# Minibinder side chains at the surface of a HIT domain protein

The starting design is a 65-residue minibinder that lays its second and third helices against a mostly helical patch of its target, a HIT domain-containing protein from Burkholderiales. All structures and binding effects described here are computed, and none is measured.

Target sequence: MADMACPLCAEDGGALIWRGERLRVIRAQEAGFPALYRVVWNAHVAEFSDLSAAERAHCMESVTVVEQVLREHLAPTKVNIAALGNMVPHLHWHVIARFGWDSHFPSPVWAPAQRPSPAAQEDAVRALLPGLEAALRLRLAELPLP

Starting binder sequence: GLSAKEMFEELYKIFKDAGFDDLAEALAKFFEEKFEDDDDDEDEERIRAVMEVFFQIFLKRLQRQ

Modelled complex:
């Protein structure tokens, strides 16, 4: 059931990359992290186990596609995958390209920054986003529905 | 050494010859948008720094083939 106070019910939650029947992929506007994506379940569902087995599989295959596309296009040091929800209890999975040079490495993006964000590295990543997002749309559209 | 334009032309050819068309096109769009708007040395230095990062990404992707 939609929650009118929930920002992920009221809004897309960021730059909309792709919208499927059950979930959508958005890019978050987070300073220091130009390639931070979220796989957002469309319906207001709080916990991952509230989904059926088929829905959970579809969600994780979508998360996997985002990770693969980030790896293929950006060659990140690591990809972080996490579902938290303490601030917004609407199921969403963060999929974040992490680089040894980013402002927080090796700490989680929610920890204090350890260094300034390097402008040239971020600009290069940002320049690659249109191409990787086009690939992401194609790959997500190819996934079977639950 | 190379001017920003010369660096762009060399990298574009390298990426195309290696079959990384997506990387080549991203580089071309970046260069077109930033170089033609720039008219000072500081901006050219940053453009070269960004193109160096493109090259590092290329090297990492090449190692994964």
């Amino acid at each position: 059931m939609a929650d009118m106070a929930c920002p992920l019910c009221a809004e897309d939650g960021g730059a909309l990359i792709w919208r499927g029947e059950r979930l959508r992929v958005i890019r978050a506007q987070e300073a220091g992290f130009p390639a931070l994506y979220r796989v957002v379940w469309n319906a207001h569902v709080a916990e991952f186990s509230d989904l059926s087995a088929a829905e959970r599989a579809h969600c994780m295959e979508s998360v996997t596609v985002v990770e693969q596309v980030l790896r293929e296009h950006l060659a990140p040091t690591k990809v972080n995958i996490a579902a938290l929800g303490n601030m917004v209890p609407h199921l969403h999975w963060h999929v974040i390209a992490r680089f040894g040079w980013d402002s927080h490495f090796p700490s989680p993006v929610w920890a204090p920054a350890q260094r300034p964000s390097p402008a040239a590295q971020e600009d290069a990543v940002r320049a690659l986003l249109p191409g990787l997002e086009a690939a992401l749309r194609l790959r997500l559209a190819e996934l079977p529905l639950p | 050494g190379l001017s920003a334009k010369e660096m762009f032309e060399e990298l574009y050819k390298i990426f195309k010859d290696a079959g990384f068309d997506d990387l080549a096109e991203a580089l071309a769009k970046f260069f077109e948008e930033k170089f033609e708007d720039d008219d000072d040395d500081e901006d050219e230095e940053r453009i070269r720094a960004v193109m160096e990062v493109f090259f590092q990404i290329f090297l990492k992707r090449l190692q994964r083939q």

Helix 3 makes most of the contact. Its Val50, Val53, Phe54 and Ile57 line a target helix that presents Ala120, Gln121, Asp123, Ala124, Ala127 and Leu128, and its Arg46 forms a salt bridge with Asp123. Near the binder's C-terminus, Arg61 and Arg64 reach a second target segment, Arg71 to Ala75. From helix 2, Leu23 rests on target Leu128 and Phe30 on target Ala127.

All mutations are in the binder. Each mutant is made from and compared with the reference, meaning the best design so far.

## The polar edge around target Glu72 and His73

Arg61→Tyr ranks far lower than the starting design. The arginine, on helix 3, donates a hydrogen bond to the backbone of target Glu72, whereas the tyrosine mutant has no reliable modelled placement. A rigid ring probably cannot bring a donor to the same spot.

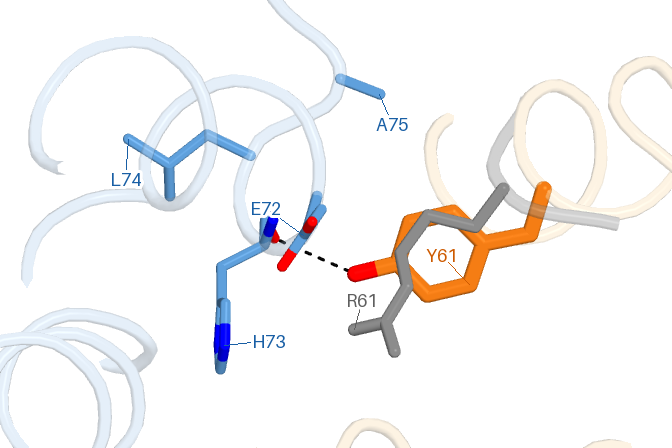
Arg61→Tyr, with the old side chain in gray, the new one in orange, and target Glu72, His73, Leu74 and Ala75 in blue. Here and below, any dashes link polar atoms that lie close in one sampled model; a bond that most other predictions lack is treated as absent in the text.

With Asp22→Ile, the modelled interface deteriorates sharply. Asp22, on helix 2, only grazes target His73, yet with isoleucine the binder's position becomes uncertain. So light a contact does not explain so large a loss.

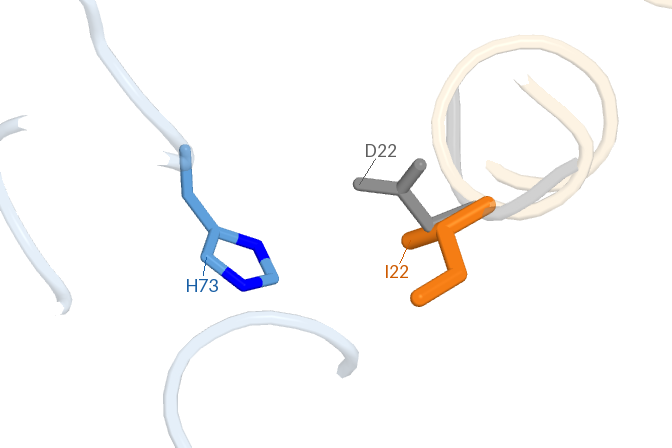
Asp22→Ile beside target His73.

## The alanine-rich face and its polar border

Val53→Leu ranks lower. On helix 3, valine fits against target Ala120, Gln121 and Ala124, while leucine only brushes Leu74, Phe99, Gln121, Ala124 and Val125. The binder shifts, bringing its Ala26 onto target Ala127 and its Ile57 onto Leu74. It loses the Arg46 salt bridge, along with the packing of Leu23 on target Leu128 and Phe54 on Ala127. The longer side chain seems to keep the helices from nesting as before.

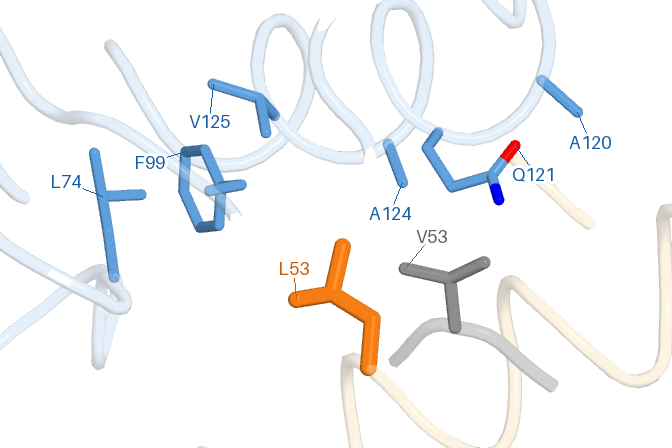
Val53→Leu among target Leu74, Phe99, Ala120, Gln121, Ala124 and Val125.

The Asp22→Asn mutant also ranks lower. Both side chains make only glancing contact with target His73. Because asparagine keeps nearly the same shape, the missing negative charge is a plausible cause, though the contacts show no difference.

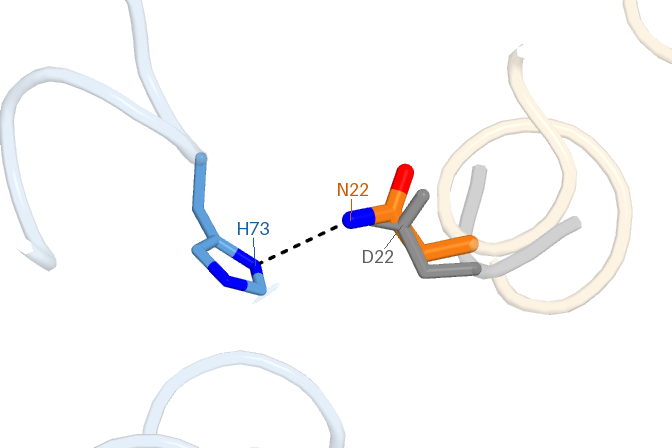
Asp22→Asn next to target His73.

Arg61→Asn makes the modelled interface deteriorate severely. In place of a complex with a hydrogen bond to the target's Glu72 backbone, there is no dependable arrangement. Asparagine can donate hydrogen bonds, but it is probably too short to span this gap.

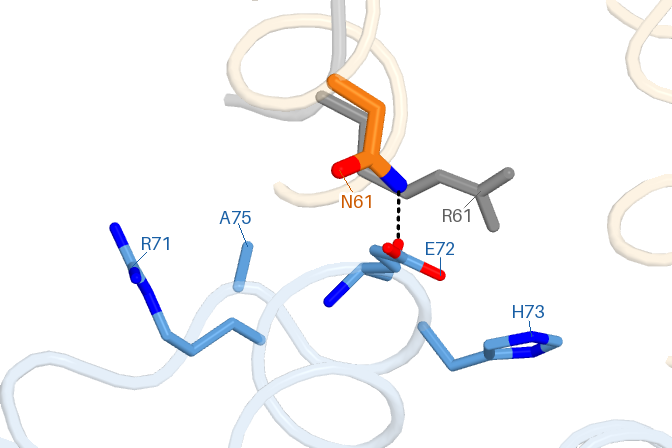
Arg61→Asn opposite target Arg71, Glu72, His73 and Ala75.

## The rim at target Arg71

Arg64→Gln ranks higher. Near the end of helix 3, the arginine packs against target Ala75 and hydrogen-bonds to the backbone of Arg71, which puts two positive charges close together. Glutamine keeps the Ala75 contact and, in this model, gives up the hydrogen bond. Relief from charge repulsion likely outweighs that loss. This mutant becomes the reference, and Gln64 is carried forward.

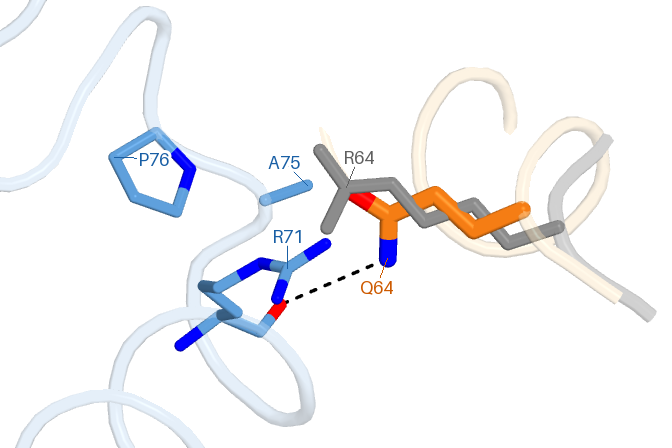
Arg64→Gln with target Arg71, Ala75 and Pro76.

## Helix 3 between the two target segments

Ile57→Tyr ranks far lower than the new reference. Isoleucine sits against target Leu128, and tyrosine reaches both Leu128 and Leu74. However, binder Leu23 and Phe54 come off Leu128, and Arg61 loses its hydrogen bond to the target's Glu72 backbone. The large ring appears to make room for itself at its neighbours' expense.

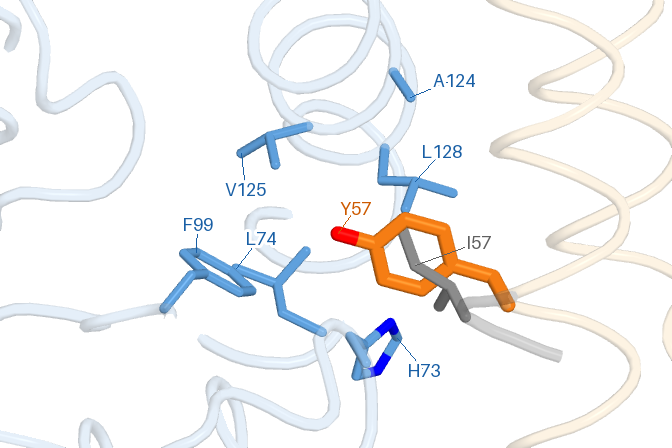
Ile57→Tyr amid target His73, Leu74, Phe99, Ala124, Val125 and Leu128.

The modelled interface deteriorates greatly with Arg61→Lys. In the current reference, arginine hydrogen-bonds to the backbones of target Glu72 and His73 and lies against His73. Lysine retains only the bond to Glu72, and binder Gln64 leaves target Ala75. Positive charge alone is evidently insufficient, which suggests that arginine's flat guanidinium group, with its several donors, is what suits the end of this target helix.

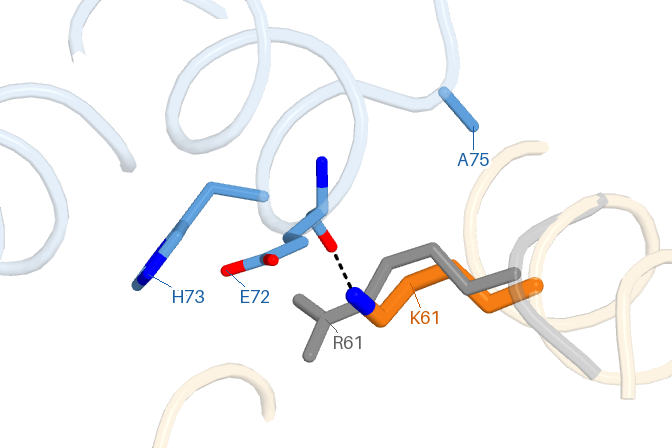
Arg61→Lys facing target Glu72, His73 and Ala75.

Val53→Trp ranks much lower. The binder docks differently: tryptophan hydrogen-bonds to the backbone of target Leu74 and contacts Phe99, Ala124, Val125 and Leu128, abandoning valine's contacts with Ala120 and Gln121. As with leucine, extra bulk seems to displace the binder, so the new contacts come at the cost of the original fit.

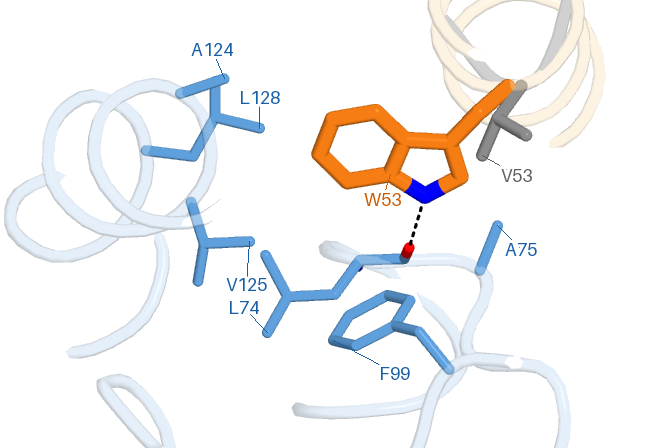
Val53→Trp, with the old binder overlaid on the new pose, near target Leu74, Ala75, Phe99, Ala124, Val125 and Leu128.

## Around the target loop at Ala75

For Lys60→Val, the ranking is far lower. The lysine, on helix 3, just skims target Ala75. Valine packs against it more closely, but binder Leu23 and Ile57 lose target Leu128, and Val53 lifts off Ala120. The local gain apparently comes with poorer seating along the main hydrophobic face.

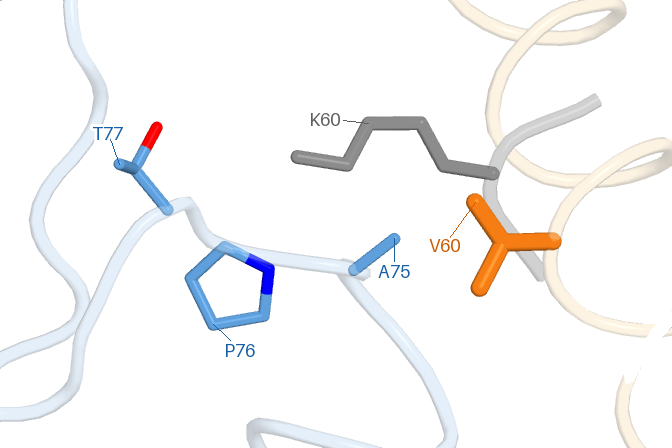
Lys60→Val beside target Ala75, Pro76 and Thr77.

Arg61→Glu likewise ranks far lower. Arginine's contacts with target Glu72 and His73 give way to a complex too uncertain to interpret. A carboxylate cannot donate hydrogen bonds to backbone carbonyls, and it may also be repelled by Glu72.

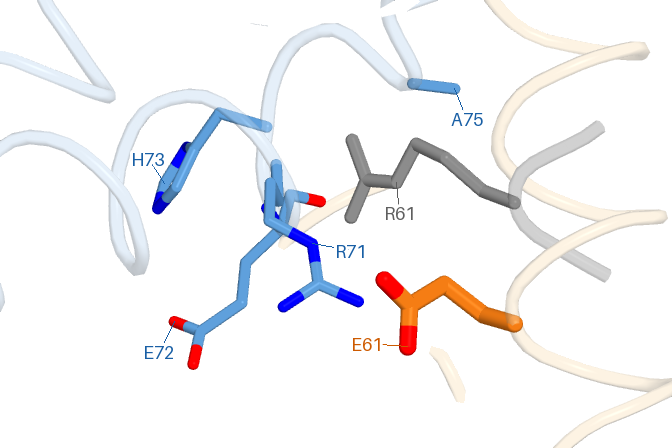
Arg61→Glu with target Arg71, Glu72, His73 and Ala75.

With Lys60→Phe, the modelled interface deteriorates steeply. Lysine has only marginal contact with target Ala75, and the phenylalanine mutant finds no convincing position on the target. Together with the valine result, this suggests that the site is a poor place to add hydrophobic surface.

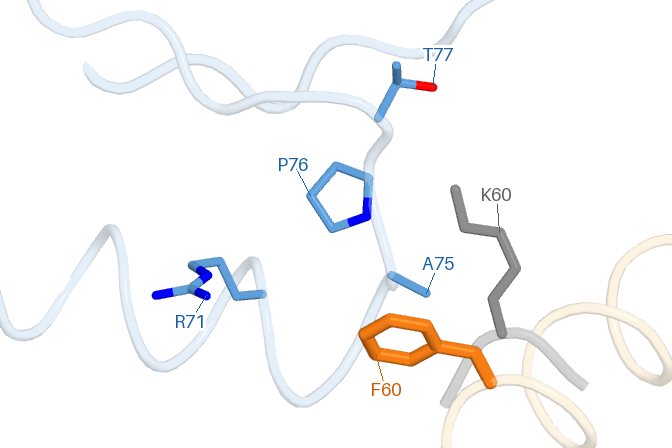
Lys60→Phe near target Arg71, Ala75, Pro76 and Thr77.

Lys60→Asn ranks far lower as well. Again the binder cannot be placed reliably, so polarity alone does not replace lysine. The faint contact with target Ala75 leaves this sensitivity unexplained. Lysine's charge or its compatibility with a helix may matter, since all three replacements are neutral and less inclined to form helices.

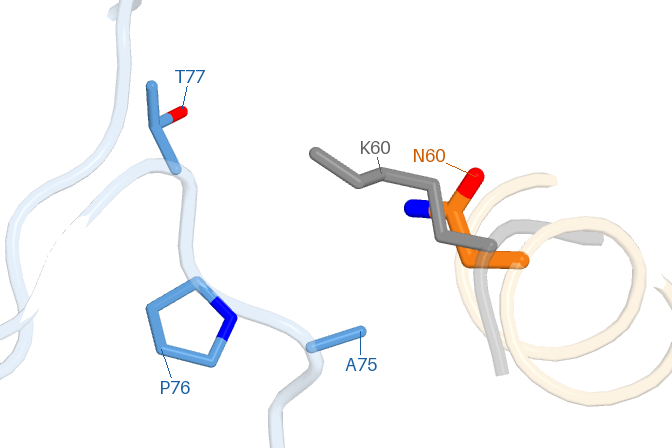
Lys60→Asn alongside target Ala75, Pro76 and Thr77.

## Helix 2 against target Leu128

Ala26→Tyr causes a large deterioration in the modelled interface. In the reference, the alanine's methyl group rests on target Leu128, while tyrosine yields no trustworthy complex. Helix 2 probably passes too close to the target here to accommodate an aromatic ring.

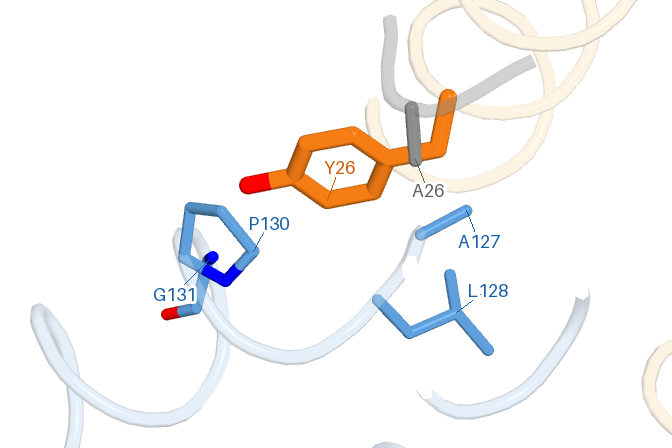
Ala26→Tyr opposite target Ala127, Leu128, Pro130 and Gly131.

With Leu23→Gln, the modelled interface improves. Glutamine lies against target Leu128 as leucine does, and binder Ile57 gains a contact with target Leu74. Glutamine's methylene groups may supply enough packing while its amide better suits a partly exposed edge, although the contacts do not establish the cause. The reference now carries Leu23→Gln/Arg64→Gln.

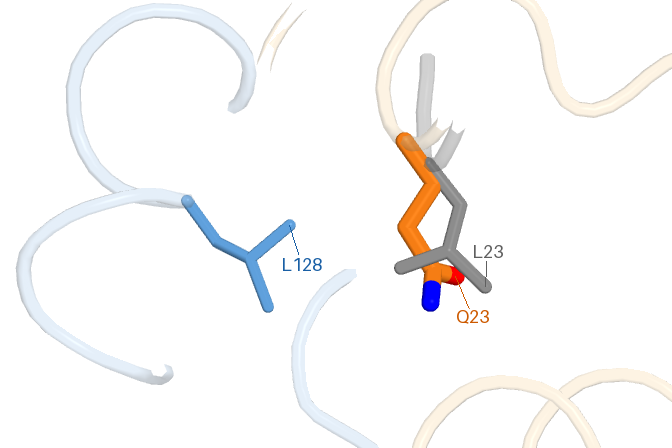
Leu23→Gln next to target Leu128.

## Contacts at target His73 and Leu74

Asp22→Ser ranks lower than this reference. Asp22 now hydrogen-bonds to target His73, and serine does too. Elsewhere, binder Gln23 gains a hydrogen bond to the target's Glu72 backbone, Lys60 settles on Ala75, and Arg61 packs against Glu72. In exchange, binder Val50 loses target Asp123, and Ile57 loses both Leu74 and Leu128. The added rim contacts seem not to repay the loss of central packing.

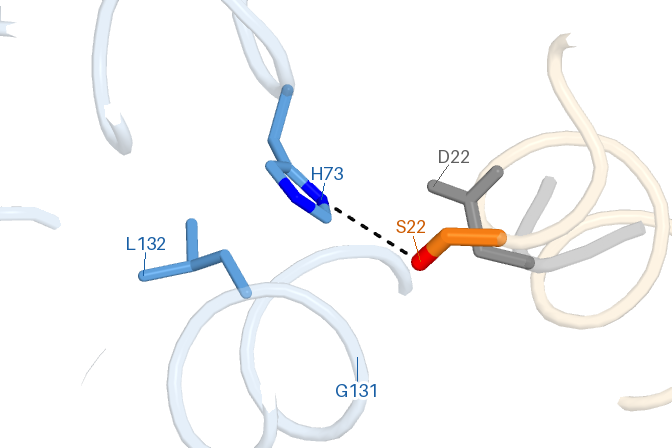
Asp22→Ser with target His73, Gly131 and Leu132.

The modelled interface also deteriorates with Asp22→Tyr. The ring lies against target His73 in place of the hydrogen bond. Binder Gln23 gains hydrogen bonds to the backbones of target Glu72 and His73, and Phe30 picks up Ala127. Meanwhile, binder Arg61 stops packing against His73, and Ile57 again loses Leu74 and Leu128. The trade resembles serine's, and since every replacement tried at position 22 is neutral, aspartate's charge may help to position the binder.

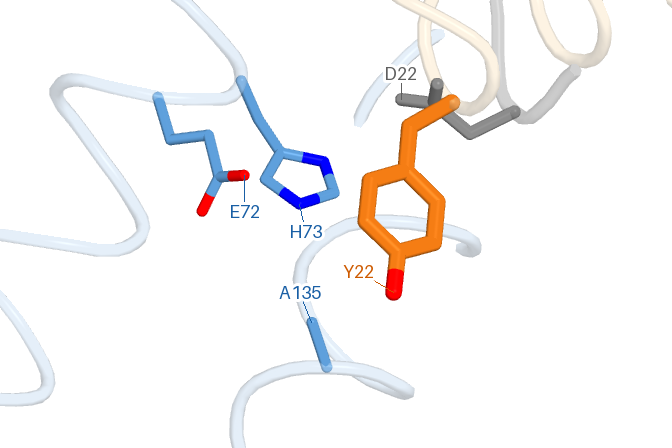
Asp22→Tyr near target Glu72, His73 and Ala135.

Ile57→Lys ranks far lower. Isoleucine bridges target Leu74 and Leu128, whereas the lysine mutant has no well-defined binding mode. Placing a charge between two leucines would strip it of water without supplying a partner, which is the likely penalty.

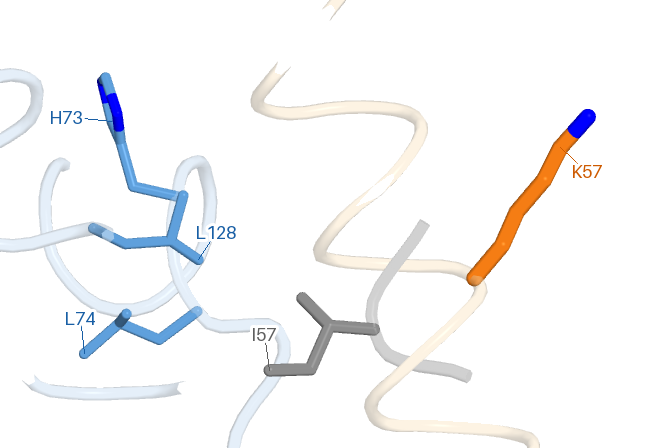
Ile57→Lys among target His73, Leu74 and Leu128.

## The whole interface

The best design is Leu23→Gln/Arg64→Gln. It ranks far higher than the starting design, and its interface is predicted with confidence.

Final binder sequence: GLSAKEMFEELYKIFKDAGFDDQAEALAKFFEEKFEDDDDDEDEERIRAVMEVFFQIFLKRLQQQ

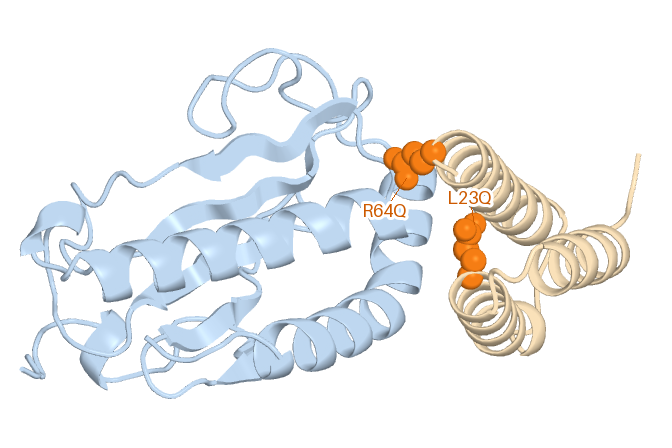
The final complex, with the target in pale blue, the binder in pale orange, and the side chains from Leu23→Gln/Arg64→Gln as orange spheres.

The predictions favor a closely fitted hydrophobic stripe on binder helix 3. Val50, Val53 and Phe54 cover the target's alanine-rich helix, Ile57 joins target Leu74 and Leu128, and Arg46 pairs with target Asp123. The case for binder positions 46, 50 and 54 rests on contacts alone, as none is mutated here. Among the residues tried, a compact valine suits position 53, an aliphatic isoleucine suits 57, and a small alanine suits 26.

At the binder's rim, the predictions favor specific polar side chains. Arg61 reaches the target's Glu72 backbone and lies against His73, Asp22 hydrogen-bonds to His73, and Lys60 is preferred despite its slight contact. Glutamine suits position 23 beside target Leu128. It also suits position 64, where in the final model it touches target Ala75 and hydrogen-bonds to the Arg71 backbone without bringing a like charge.

The models argue against extra bulk at binder positions 26, 53 and 57, a positive charge at 57 or 64, and replacing Asp22, Lys60 or Arg61. They also disfavor new contacts that come at the price of existing packing on target Leu128.